The target is a DUF4398 domain-containing protein from Archaea, and the binder is an antibody Fv with a heavy chain variable domain (HC) and a light chain variable domain (LC).

Target sequence: MADEKGGKQMAAFLIKKGDYLSGLAVTHAQSAEHEKAKKLYLQAASWYKKAGAEEKKKGAISLAREQASLEQEADK

Starting design, HC and LC: VH: EVQLEQSGAELMKPGASVKISCKATGYTFTKYLMEWIKQRPGHSLEWIGEIRPGEGDAYYNEKVKGKVTFTADASSNTAYMQLSSLTSEDSAVYYCARSGYSGSYWGQGTTLTVSS VL: DIELTQSPATLSVTPGDSVSLSCRASQSFVFQFHWYQQKSHESPRLLIKYDKHRDSGIPSRFSGSGSGTDFTLSINSVETEDFGVYFCQQINVLPRTFGGGTKLDIK

This is the structural model for those sequences.
Amino acid sequence: MADEKGGKQMAAFLIKKGDYLSGLAVTHAQSAEHEKAKKLYLQAASWYKKAGAEEKKKGAISLAREQASLEQEADK
Amino acid sequence: EVQLEQSGAELMKPGASVKISCKATGYTFTKYLMEWIKQRPGHSLEWIGEIRPGEGDAYYNEKVKGKVTFTADASSNTAYMQLSSLTSEDSAVYYCARSGYSGSYWGQGTTLTVSS
Amino acid sequence: DIELTQSPATLSVTPGDSVSLSCRASQSFVFQFHWYQQKSHESPRLLIKYDKHRDSGIPSRFSGSGSGTDFTLSINSVETEDFGVYFCQQINVLPRTFGGGTKLDIK
């Protein structure tokens, strides 16, 4: 019981770290800074992985992939 | 000009399978995710999933697990969605879409009618 | 899955009125929302991306706002071409999800 509550608090803390990085990524994506946004989404995904937040991790990876595509288009 | 052109309406019997196509023009097909969305009459939009056309890997909404398969053919710039074991619940308009930071482009929709 | 609750389900207004459409997420989290308009027999059209950025060609009377779990699409001085159904979508969590829609009708 106490171990389960401690585990939930740790996961919530790790998720908050991912959330912060995702928010920064959004700011850079909106400014067309696609490489920075990509890196921040991948960092967020790493924190979500540590938290066991599989759906959030996959979402962050998907958003990072979108940024990578936009960066390559901009190079043309 | 980005365009997504979908295959025509389908009238199917329960238990059959159908394959809906989405041909992309005006952009590099393999660089962008392709999304699929379902809309039953009078209902909201339902995200079915996405595919990376170059790699072929896909993510499916768990609600459609076992029902739907995405494929893509880079040589023809065409994405496909196959629905199996059709029921009346599959009667809907299906859209392919490329949405994101660079803009939003939707196919015209493909109406699937499954008559019982 | 993230559930998005849109309210009201139907909103009847006279052209010239200003309105606000609500979208509420089932979890407190930093969300990025898109807003779509769908007119009868048409594909959805993106209006607002990333909470508050209008897509190309979208009139300035459309604006997005909000944070946390509560997001709003505002239409200042509704015009006759604005009637239709409006959907919100969250894009941060897979599966991506749409709200149930708000129908904007002429009074």

Residues are numbered sequentially along each chain, not by an antibody scheme. All the structures and binding outcomes described here were computed by models; none was measured in a laboratory.

## Step 1: LC N92H

The first substitution, N92H, lay in CDR-L3 of the LC. The starting design had no reliably placed complex with the target, so the contacts of Asn92 could not be stated.

Bottom line on N92H: poorer predicted binding, and Asn92 was kept. The variant had no dependable placement either, so no contact explains the result. Histidine is bulkier than asparagine and carries a ring, but whether that mattered here cannot be told.

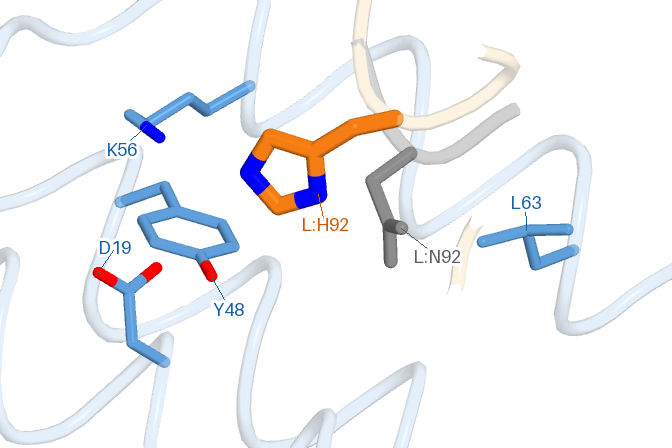
LC N92H, with the old side chain in gray, the new one in orange and target residues Asp19, Tyr48, Lys56 and Leu63 in blue. Throughout, dashed lines are the polar contacts of just the one model drawn; a bond that most other predictions lack is treated as absent in the text.

## Step 2: LC H53I and V93A

Two LC substitutions came together: H53I in CDR-L2 and V93A in CDR-L3. The contacts of His53 and Val93 were as uncertain as those of Asn92.

Carrying H53I and V93A, the binder was predicted to be far improved in binding relative to the best design so far, and both were carried forward. The complex now had a well-defined placement. Ile53 packed against target Gln30, and Ala93 lay against target Glu55 and Lys56. A polar ring had given way to a greasy side chain, and valine to a smaller residue; either change may have helped, and the pair does not show which.

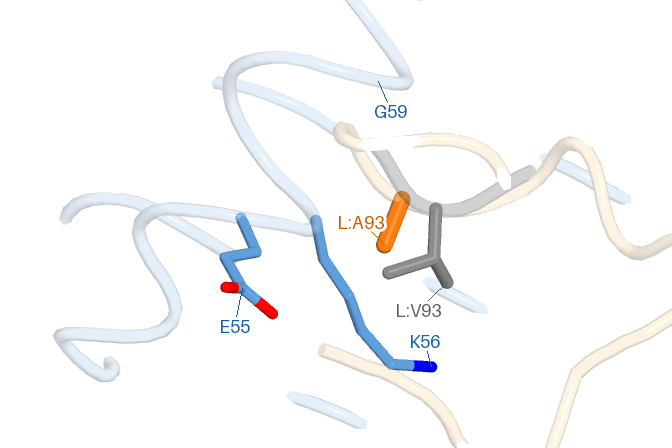
LC V93A beside target residues Glu55, Lys56 and Gly59.

## Step 3: LC L94I

L94I followed in CDR-L3. Leu94 shared a backbone-to-backbone hydrogen bond with target Glu55 and packed on target Lys58.

Following L94I, the complex with the target was predicted to be far more stable, and Ile94 joined the best design so far. The bond to Glu55 and the Lys58 contact remained, and Ile94 also reached target Gly59. On the HC, Leu33 now packed on target Glu66, Tyr59 packed on target Ser62, and the Arg52 side chain hydrogen-bonded to the backbone of target Arg65. Leucine and isoleucine are equally greasy and equal in size, so the gain probably came from a better fit of shape.

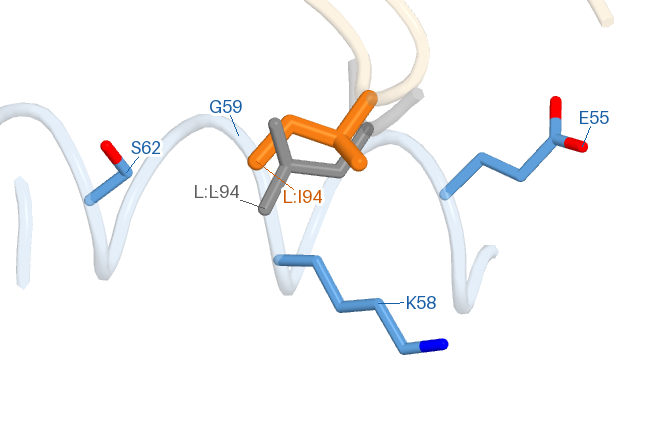
LC L94I beside target residues Glu55, Lys58, Gly59 and Ser62.

## Step 4: HC K31Y and LC I94K

This step paired K31Y in CDR-H1 of the HC with I94K in the LC. Lys31 packed on target Leu70 and Glu73; Ile94 held the contacts just described.

In simulations of the complex with the target, the K31Y and I94K variant was predicted to bind far less favorably than the best design so far, which kept Lys31 and Ile94. The whole binder shifted. Tyr31 packed on target Arg65 and Ser69, while Lys94 formed a salt bridge with target Glu55 but lost the backbone bond there. HC Glu50 gave up its hydrogen bond to target Ser62 and came near Glu55, a like charge. That repulsion may have contributed, though the two substitutions cannot be separated.

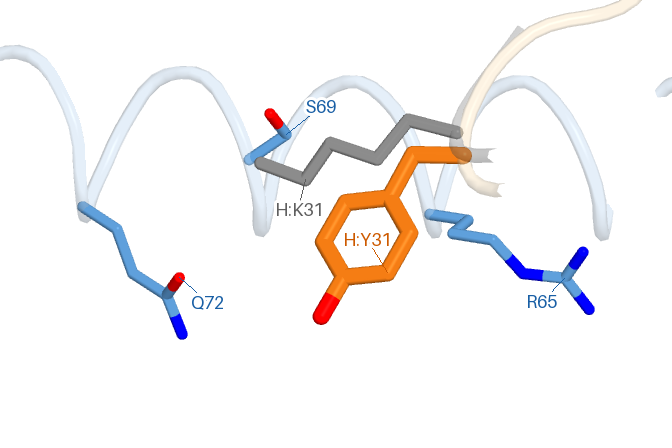
HC K31Y, with the old binder laid onto the new pose, beside target residues Arg65, Ser69 and Gln72.

## Step 5: LC Y50T

Y50T changed CDR-L2 of the LC, where Tyr50 packed on target Val26 and Gln30.

Bottom line on Y50T: poorer predicted binding, so Tyr50 stayed. Thr50 still touched both residues and added a hydrogen bond to Gln30. Elsewhere, HC Arg52 lost its bond to the Arg65 backbone, and LC Gln27 and Val30 lost their packing on target Lys56 and Asp19. Threonine is much smaller than tyrosine and has no ring, so it probably covered less of the helix surface than one new hydrogen bond could repay.

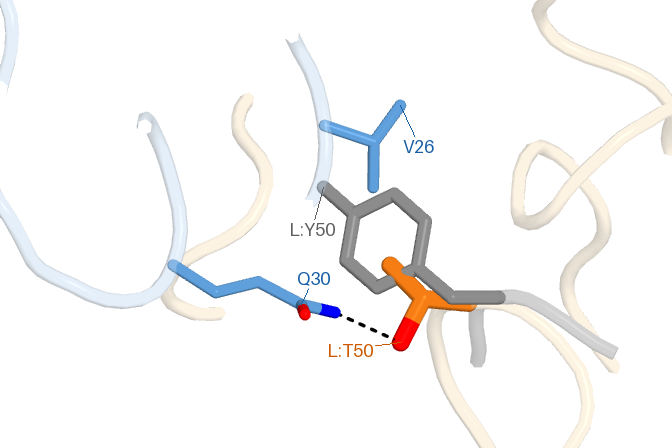
LC Y50T beside target residues Val26 and Gln30.

## Step 6: LC S28G and F31V

Both substitutions fell in CDR-L1 of the LC. The backbone of Ser28 hydrogen-bonded to target Lys56, and Phe31 packed on target Gly23, Val26 and Thr27.

Carrying S28G and F31V, the binder was predicted to be far more weakly bound than the best design so far, and neither was kept. Gly28 made only slight contact with Asp19 and Lys56, without the hydrogen bond, and Val31 just grazed Gly23. Valine is greasy but much smaller than phenylalanine, so lost packing is a likely part of the cause. The share owed to S28G is unknown.

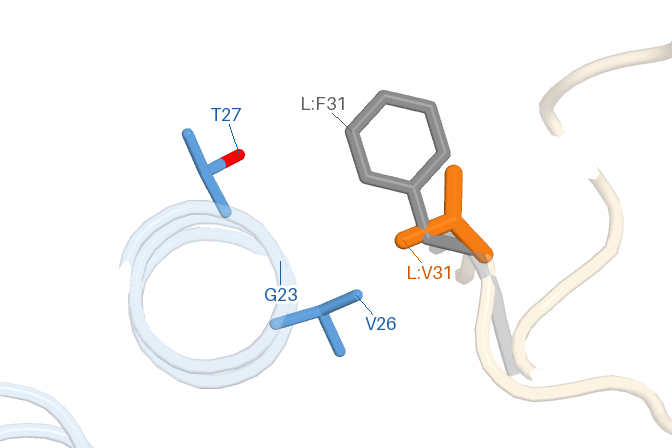
LC F31V beside target residues Gly23, Val26 and Thr27.

## Step 7: LC F31K and Q32F

CDR-L1 changed again, with F31K and Q32F together. Phe31 packed as before on Gly23, Val26 and Thr27; Gln32 had only light contact with target Ser22, Val26, Tyr41 and Leu63.

Following F31K and Q32F, the complex with the target was predicted to be far less stable, and the best design so far was left unchanged. Lys31 found no lasting partner on the target, while Phe32 packed on Ser22 and Val26. A charged chain had replaced an aromatic ring at a greasy contact, which probably cost more than the new ring next door returned.

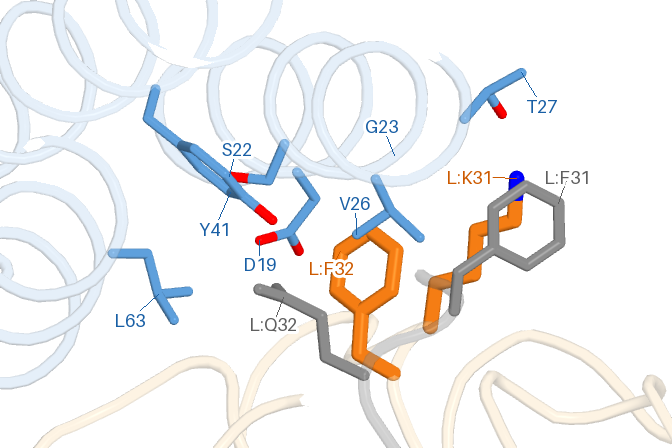
LC F31K and Q32F beside target residues Asp19, Ser22, Gly23, Val26, Thr27, Tyr41 and Leu63.

## Step 8: HC R52F

R52F lay in CDR-H2 of the HC. The Arg52 side chain packed on target Arg65 and hydrogen-bonded to its backbone, but it also set one positive charge close to another.

In simulations of the complex with the target, the R52F variant was predicted to bind more favorably than the best design so far, a plain gain, and Phe52 was carried forward. It packed on target Ser62 and Arg65. LC Arg96 exchanged a bond to Ser62 for one to the Gly59 backbone and packed on Leu63. Removing the like charge while keeping a large surface against Arg65 probably outweighed the lost hydrogen bond.

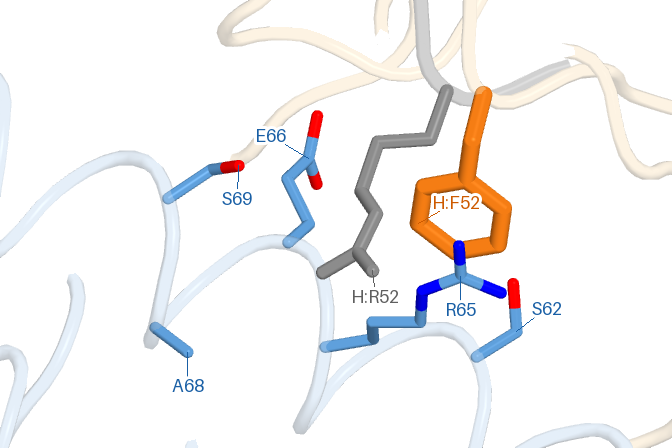
HC R52F beside target residues Ser62, Arg65, Glu66, Ala68 and Ser69.

## Step 9: HC Y101F

Y101F removed one hydroxyl group in CDR-H3 of the HC, where Tyr101 packed on target Ala29.

Bottom line on Y101F: far poorer predicted binding, so Tyr101 remained. Phe101 packed on more residues than before, Val26, Ala29 and Gln67, yet HC Leu33 lost its backbone hydrogen bond and packing at Glu66, and LC Ser28 lost its backbone bond to Lys56. Tyr101 had shown no hydrogen bond to the target, so the contacts do not fully explain the drop. The position may favor a polar group.

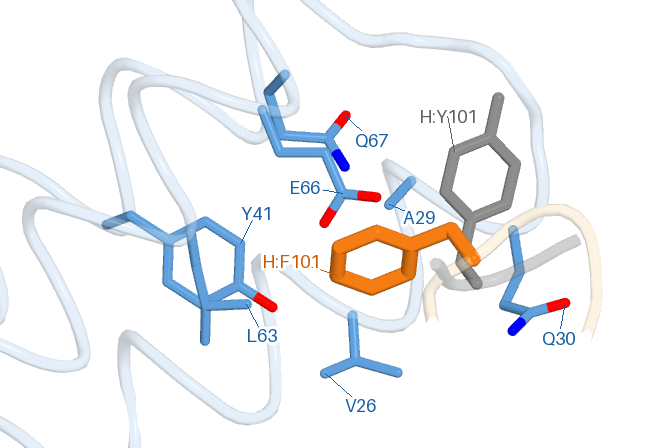
HC Y101F beside target residues Val26, Ala29, Gln30, Tyr41, Leu63, Glu66 and Gln67.

## Step 10: HC Y32F and Y101F

Y101F returned together with Y32F in CDR-H1. Tyr32 packed on target Leu70, and Tyr101 on Ala29.

Carrying Y32F and Y101F, the binder was predicted to be far worse in binding than the best design so far, and both tyrosines stayed. Phe32 packed on Ser69, Leu70 and Glu73. Phe101 packed on Ala29 and Gln30 and made a backbone hydrogen bond to Glu66, while Leu33 again lost its hold there. Y101F alone had done similar harm, so it may account for much of this; the effect of Y32F remains unclear.

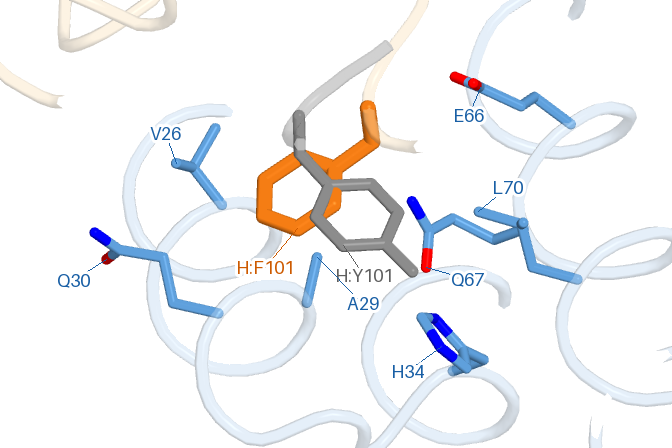
HC Y101F, from the variant that also carried Y32F, beside target residues Val26, Ala29, Gln30, His34, Glu66, Gln67 and Leu70.

## Step 11: LC Q32H and N92Y

This step joined Q32H in CDR-L1 with N92Y in CDR-L3. Gln32 packed on target Val26; Asn92 hydrogen-bonded to Tyr48 and Lys56 and packed on Lys56.

Following Q32H and N92Y, the complex with the target was predicted to be less stable, and neither was carried forward. His32 gained hydrogen bonds to Ser22 and Tyr41. Tyr92 bonded to Asp19 instead of Tyr48 and Lys56. The small polar asparagine may suit its place better than a large ring, though the pairing leaves this open.

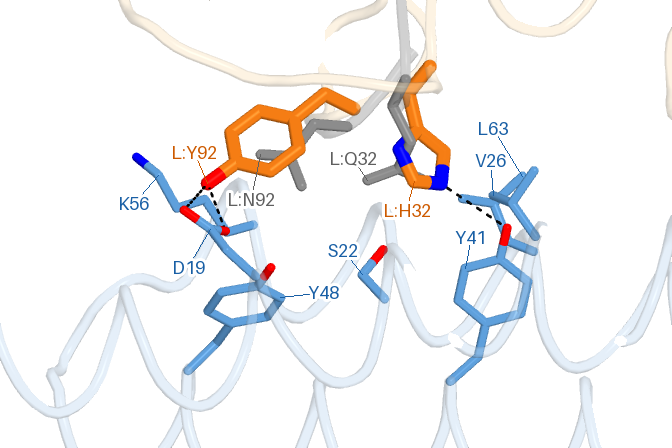
LC Q32H and N92Y beside target residues Asp19, Ser22, Val26, Tyr41, Tyr48, Lys56 and Leu63.

## Step 12: HC S102K

S102K altered CDR-H3 at a residue, Ser102, that had no lasting contact with the target.

In simulations of the complex with the target, the S102K variant was predicted to bind about as favorably as the best design so far, which kept Ser102. Lys102 formed a salt bridge with target Asp75. The opposite charges matched, but the pull between them was probably offset by the cost of drawing both away from water.

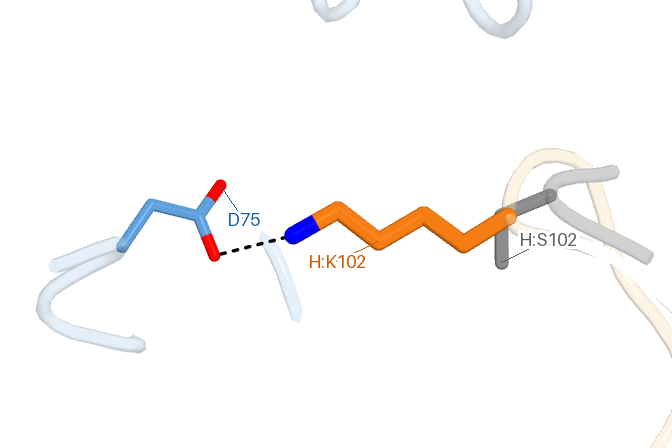
HC S102K beside target residue Asp75.

## Step 13: HC Y101F and LC N92Y

Two earlier substitutions were now combined. Tyr101 packed on Ala29, and Asn92 held Tyr48 and Lys56.

Bottom line on Y101F with N92Y: far poorer predicted binding, and both original residues stayed. Phe101 packed on Ala29 and Gln30 with a backbone bond to Glu66; Tyr92 again turned to Asp19. The loss matched that of Y101F alone in kind, so the missing hydroxyl may again be involved, with any added cost from N92Y unresolved.

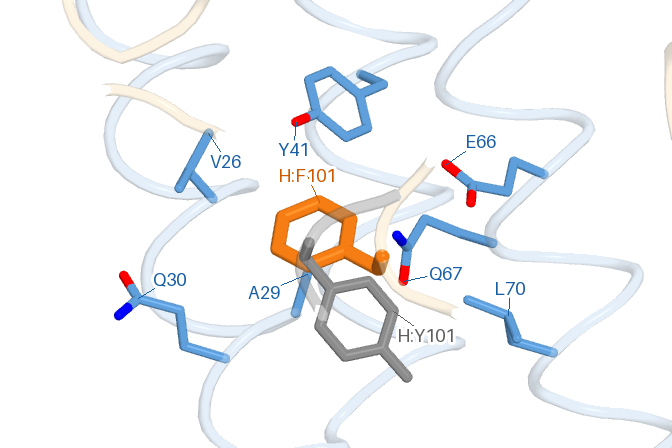
HC Y101F, from the variant that also carried LC N92Y, beside target residues Val26, Ala29, Gln30, Tyr41, Glu66, Gln67 and Leu70.

## Step 14: HC G100T and LC N92Y

G100T, in CDR-H3, joined N92Y. Gly100 had no steady contact with the target, and Asn92 was bonded as before.

Carrying G100T and N92Y, the binder was predicted to be far more poorly bound than the best design so far, and neither was adopted. Thr100 packed on Glu66. Tyr92 bonded to Asp19, giving up the hydrogen bonds to Tyr48 and Lys56, and that exchange may have been costly. This pair alone cannot assign the blame.

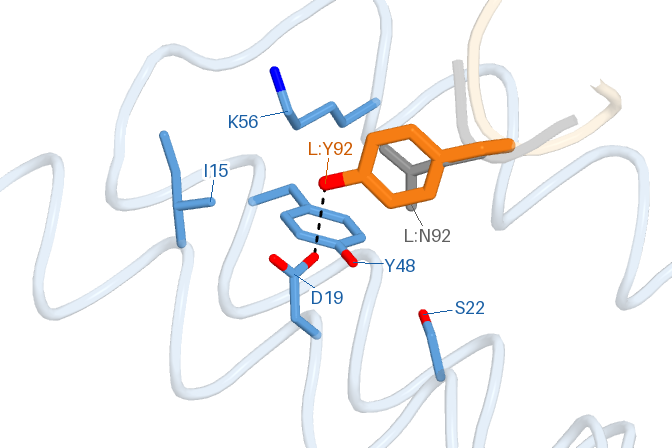
LC N92Y, from the variant that also carried HC G100T, beside target residues Ile15, Asp19, Ser22, Tyr48 and Lys56.

## Step 15: HC D57E and G100T

G100T appeared again, now with D57E in CDR-H2. Asp57 formed a salt bridge with target Arg65; Gly100 touched nothing steadily.

Following D57E and G100T, the complex with the target was predicted to be about equally stable, and the best design so far was retained. Glu57 kept the salt bridge, while Thr100 packed on Leu63 and hydrogen-bonded to Glu66. Keeping the negative charge probably let position 57 accept the longer side chain.

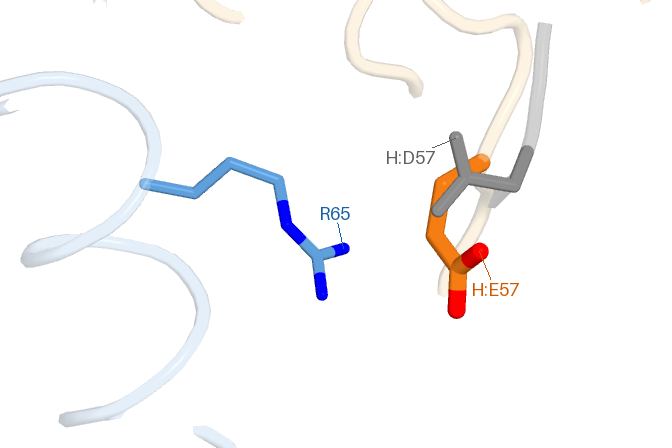
HC D57E beside target residue Arg65.

## Step 16: HC L33W

L33W changed CDR-H1, where Leu33 packed on target Glu66 and its backbone hydrogen-bonded to the same residue.

In simulations of the complex with the target, the L33W variant was predicted to bind about as favorably as the best design so far, which kept Leu33. Trp33 left Glu66, hydrogen-bonded to Ser62 and packed on Ser62 and Arg65. The larger ring's new contacts probably balanced the ones it gave up.

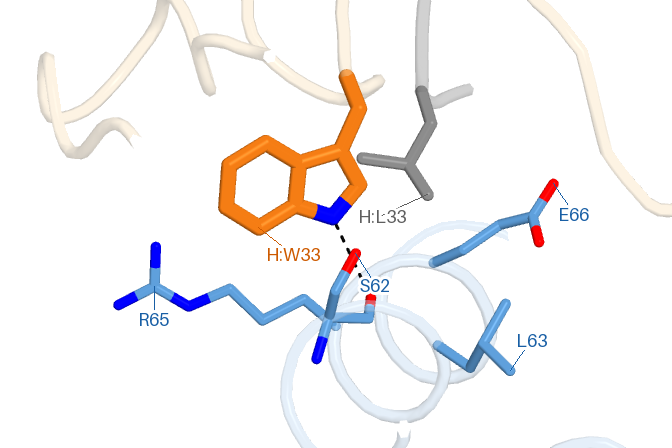
HC L33W beside target residues Ser62, Leu63, Arg65 and Glu66.

## Step 17: HC Y101E and LC S28P

Y101E in CDR-H3 was joined by S28P in CDR-L1. Tyr101 packed on Ala29, and the backbone of Ser28 bonded to Lys56.

Bottom line on Y101E with S28P: predicted binding about unaffected, and the original residues stayed. Glu101 had only faint contact with Ala29, Gln30, Glu66 and Gln67, while Pro28 preserved the backbone bond. Glutamate, like tyrosine and unlike phenylalanine, has a polar end, which may be why it was tolerated; S28P could also have compensated.

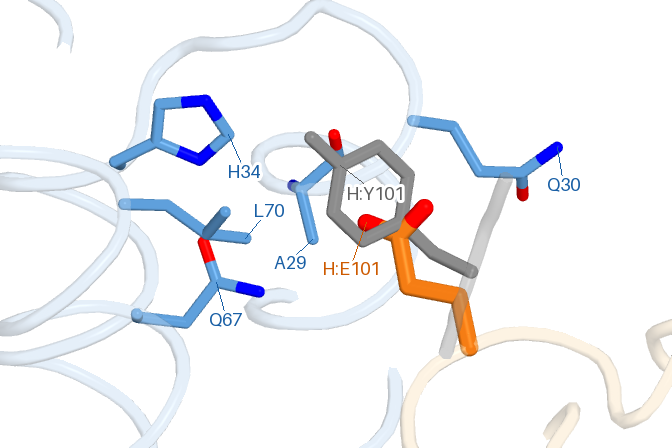
HC Y101E beside target residues Ala29, Gln30, His34, Gln67 and Leu70.

## Step 18: HC E55D

E55D shortened an acidic side chain in CDR-H2, where Glu55 of the HC formed a salt bridge with target Arg65.

Carrying E55D, the binder was predicted to be far impaired in binding relative to the best design so far, so Glu55 stayed. Asp55 kept the salt bridge, but HC Leu33 lost its backbone bond to Glu66 and Phe52 its packing on Ser62. With the charge unchanged, the shorter reach of aspartate is the likely cause, perhaps by drawing the loop out of place.

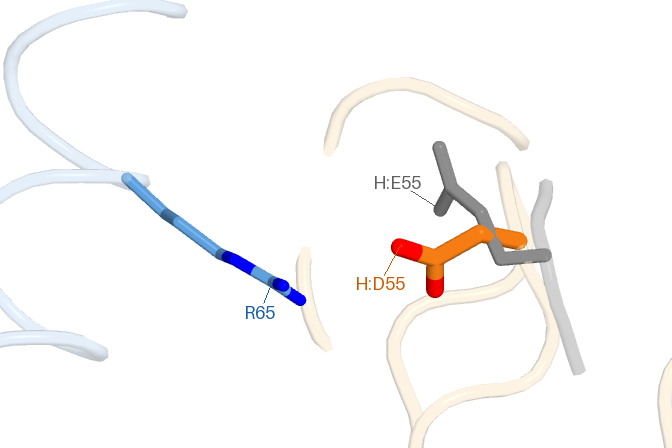
HC E55D, with the old binder laid onto the new pose, beside target residue Arg65.

## The final design

The overall best was the design reached at step 8, carrying H53I, V93A and L94I in the LC and R52F in the HC. Its predicted binding was far better than that of the starting design.

Final design, HC and LC: VH: EVQLEQSGAELMKPGASVKISCKATGYTFTKYLMEWIKQRPGHSLEWIGEIFPGEGDAYYNEKVKGKVTFTADASSNTAYMQLSSLTSEDSAVYYCARSGYSGSYWGQGTTLTVSS VL: DIELTQSPATLSVTPGDSVSLSCRASQSFVFQFHWYQQKSHESPRLLIKYDKIRDSGIPSRFSGSGSGTDFTLSINSVETEDFGVYFCQQINAIPRTFGGGTKLDIK

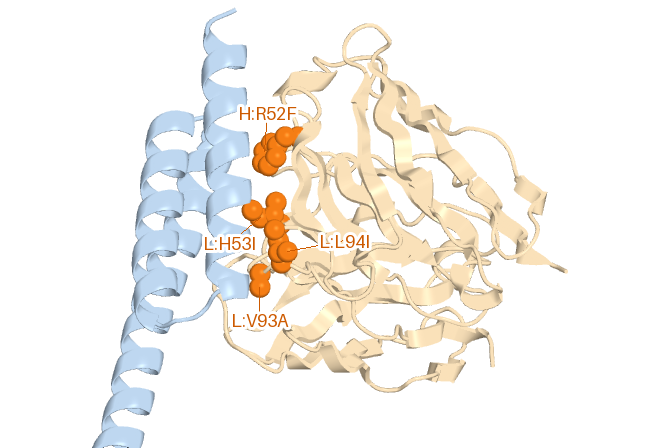
The whole final complex, with the target in pale blue, the binder in pale orange and the side chains that differ from the start as orange spheres.

## What this target wants from a binder

The predictions favor an antibody that lies across the target's helices, with the LC covering Asp19 to Gln30 and Glu55 to Gly59, and the HC covering Ser62 to Glu73.

On the LC, they favor large aromatic side chains at positions 31 and 50, against Val26 and its neighbors. Thr50 weakened predicted binding by itself; Val31 and Lys31 also went with large losses, but each had a companion. Position 94 favors isoleucine over leucine, and lysine there looks risky. Asparagine suits position 92, where it can bond to Tyr48 and Lys56: histidine was worse in the starting design, and every variant with tyrosine was worse, though never tested alone. Ile53 and Ala93 are favored as a pair.

On the HC, Arg65 is the center. It favors acidic partners at positions 55 and 57, with full glutamate length at 55, and a ring rather than a second positive charge at 52. Position 101 favors tyrosine; phenylalanine was costly each time, while glutamate was tolerated alongside S28P. Position 33 accepts leucine or tryptophan.

The broadest caution is that new contacts did not guarantee a gain. Several variants added packing or hydrogen bonds and were still predicted to bind worse, often as established contacts elsewhere were lost.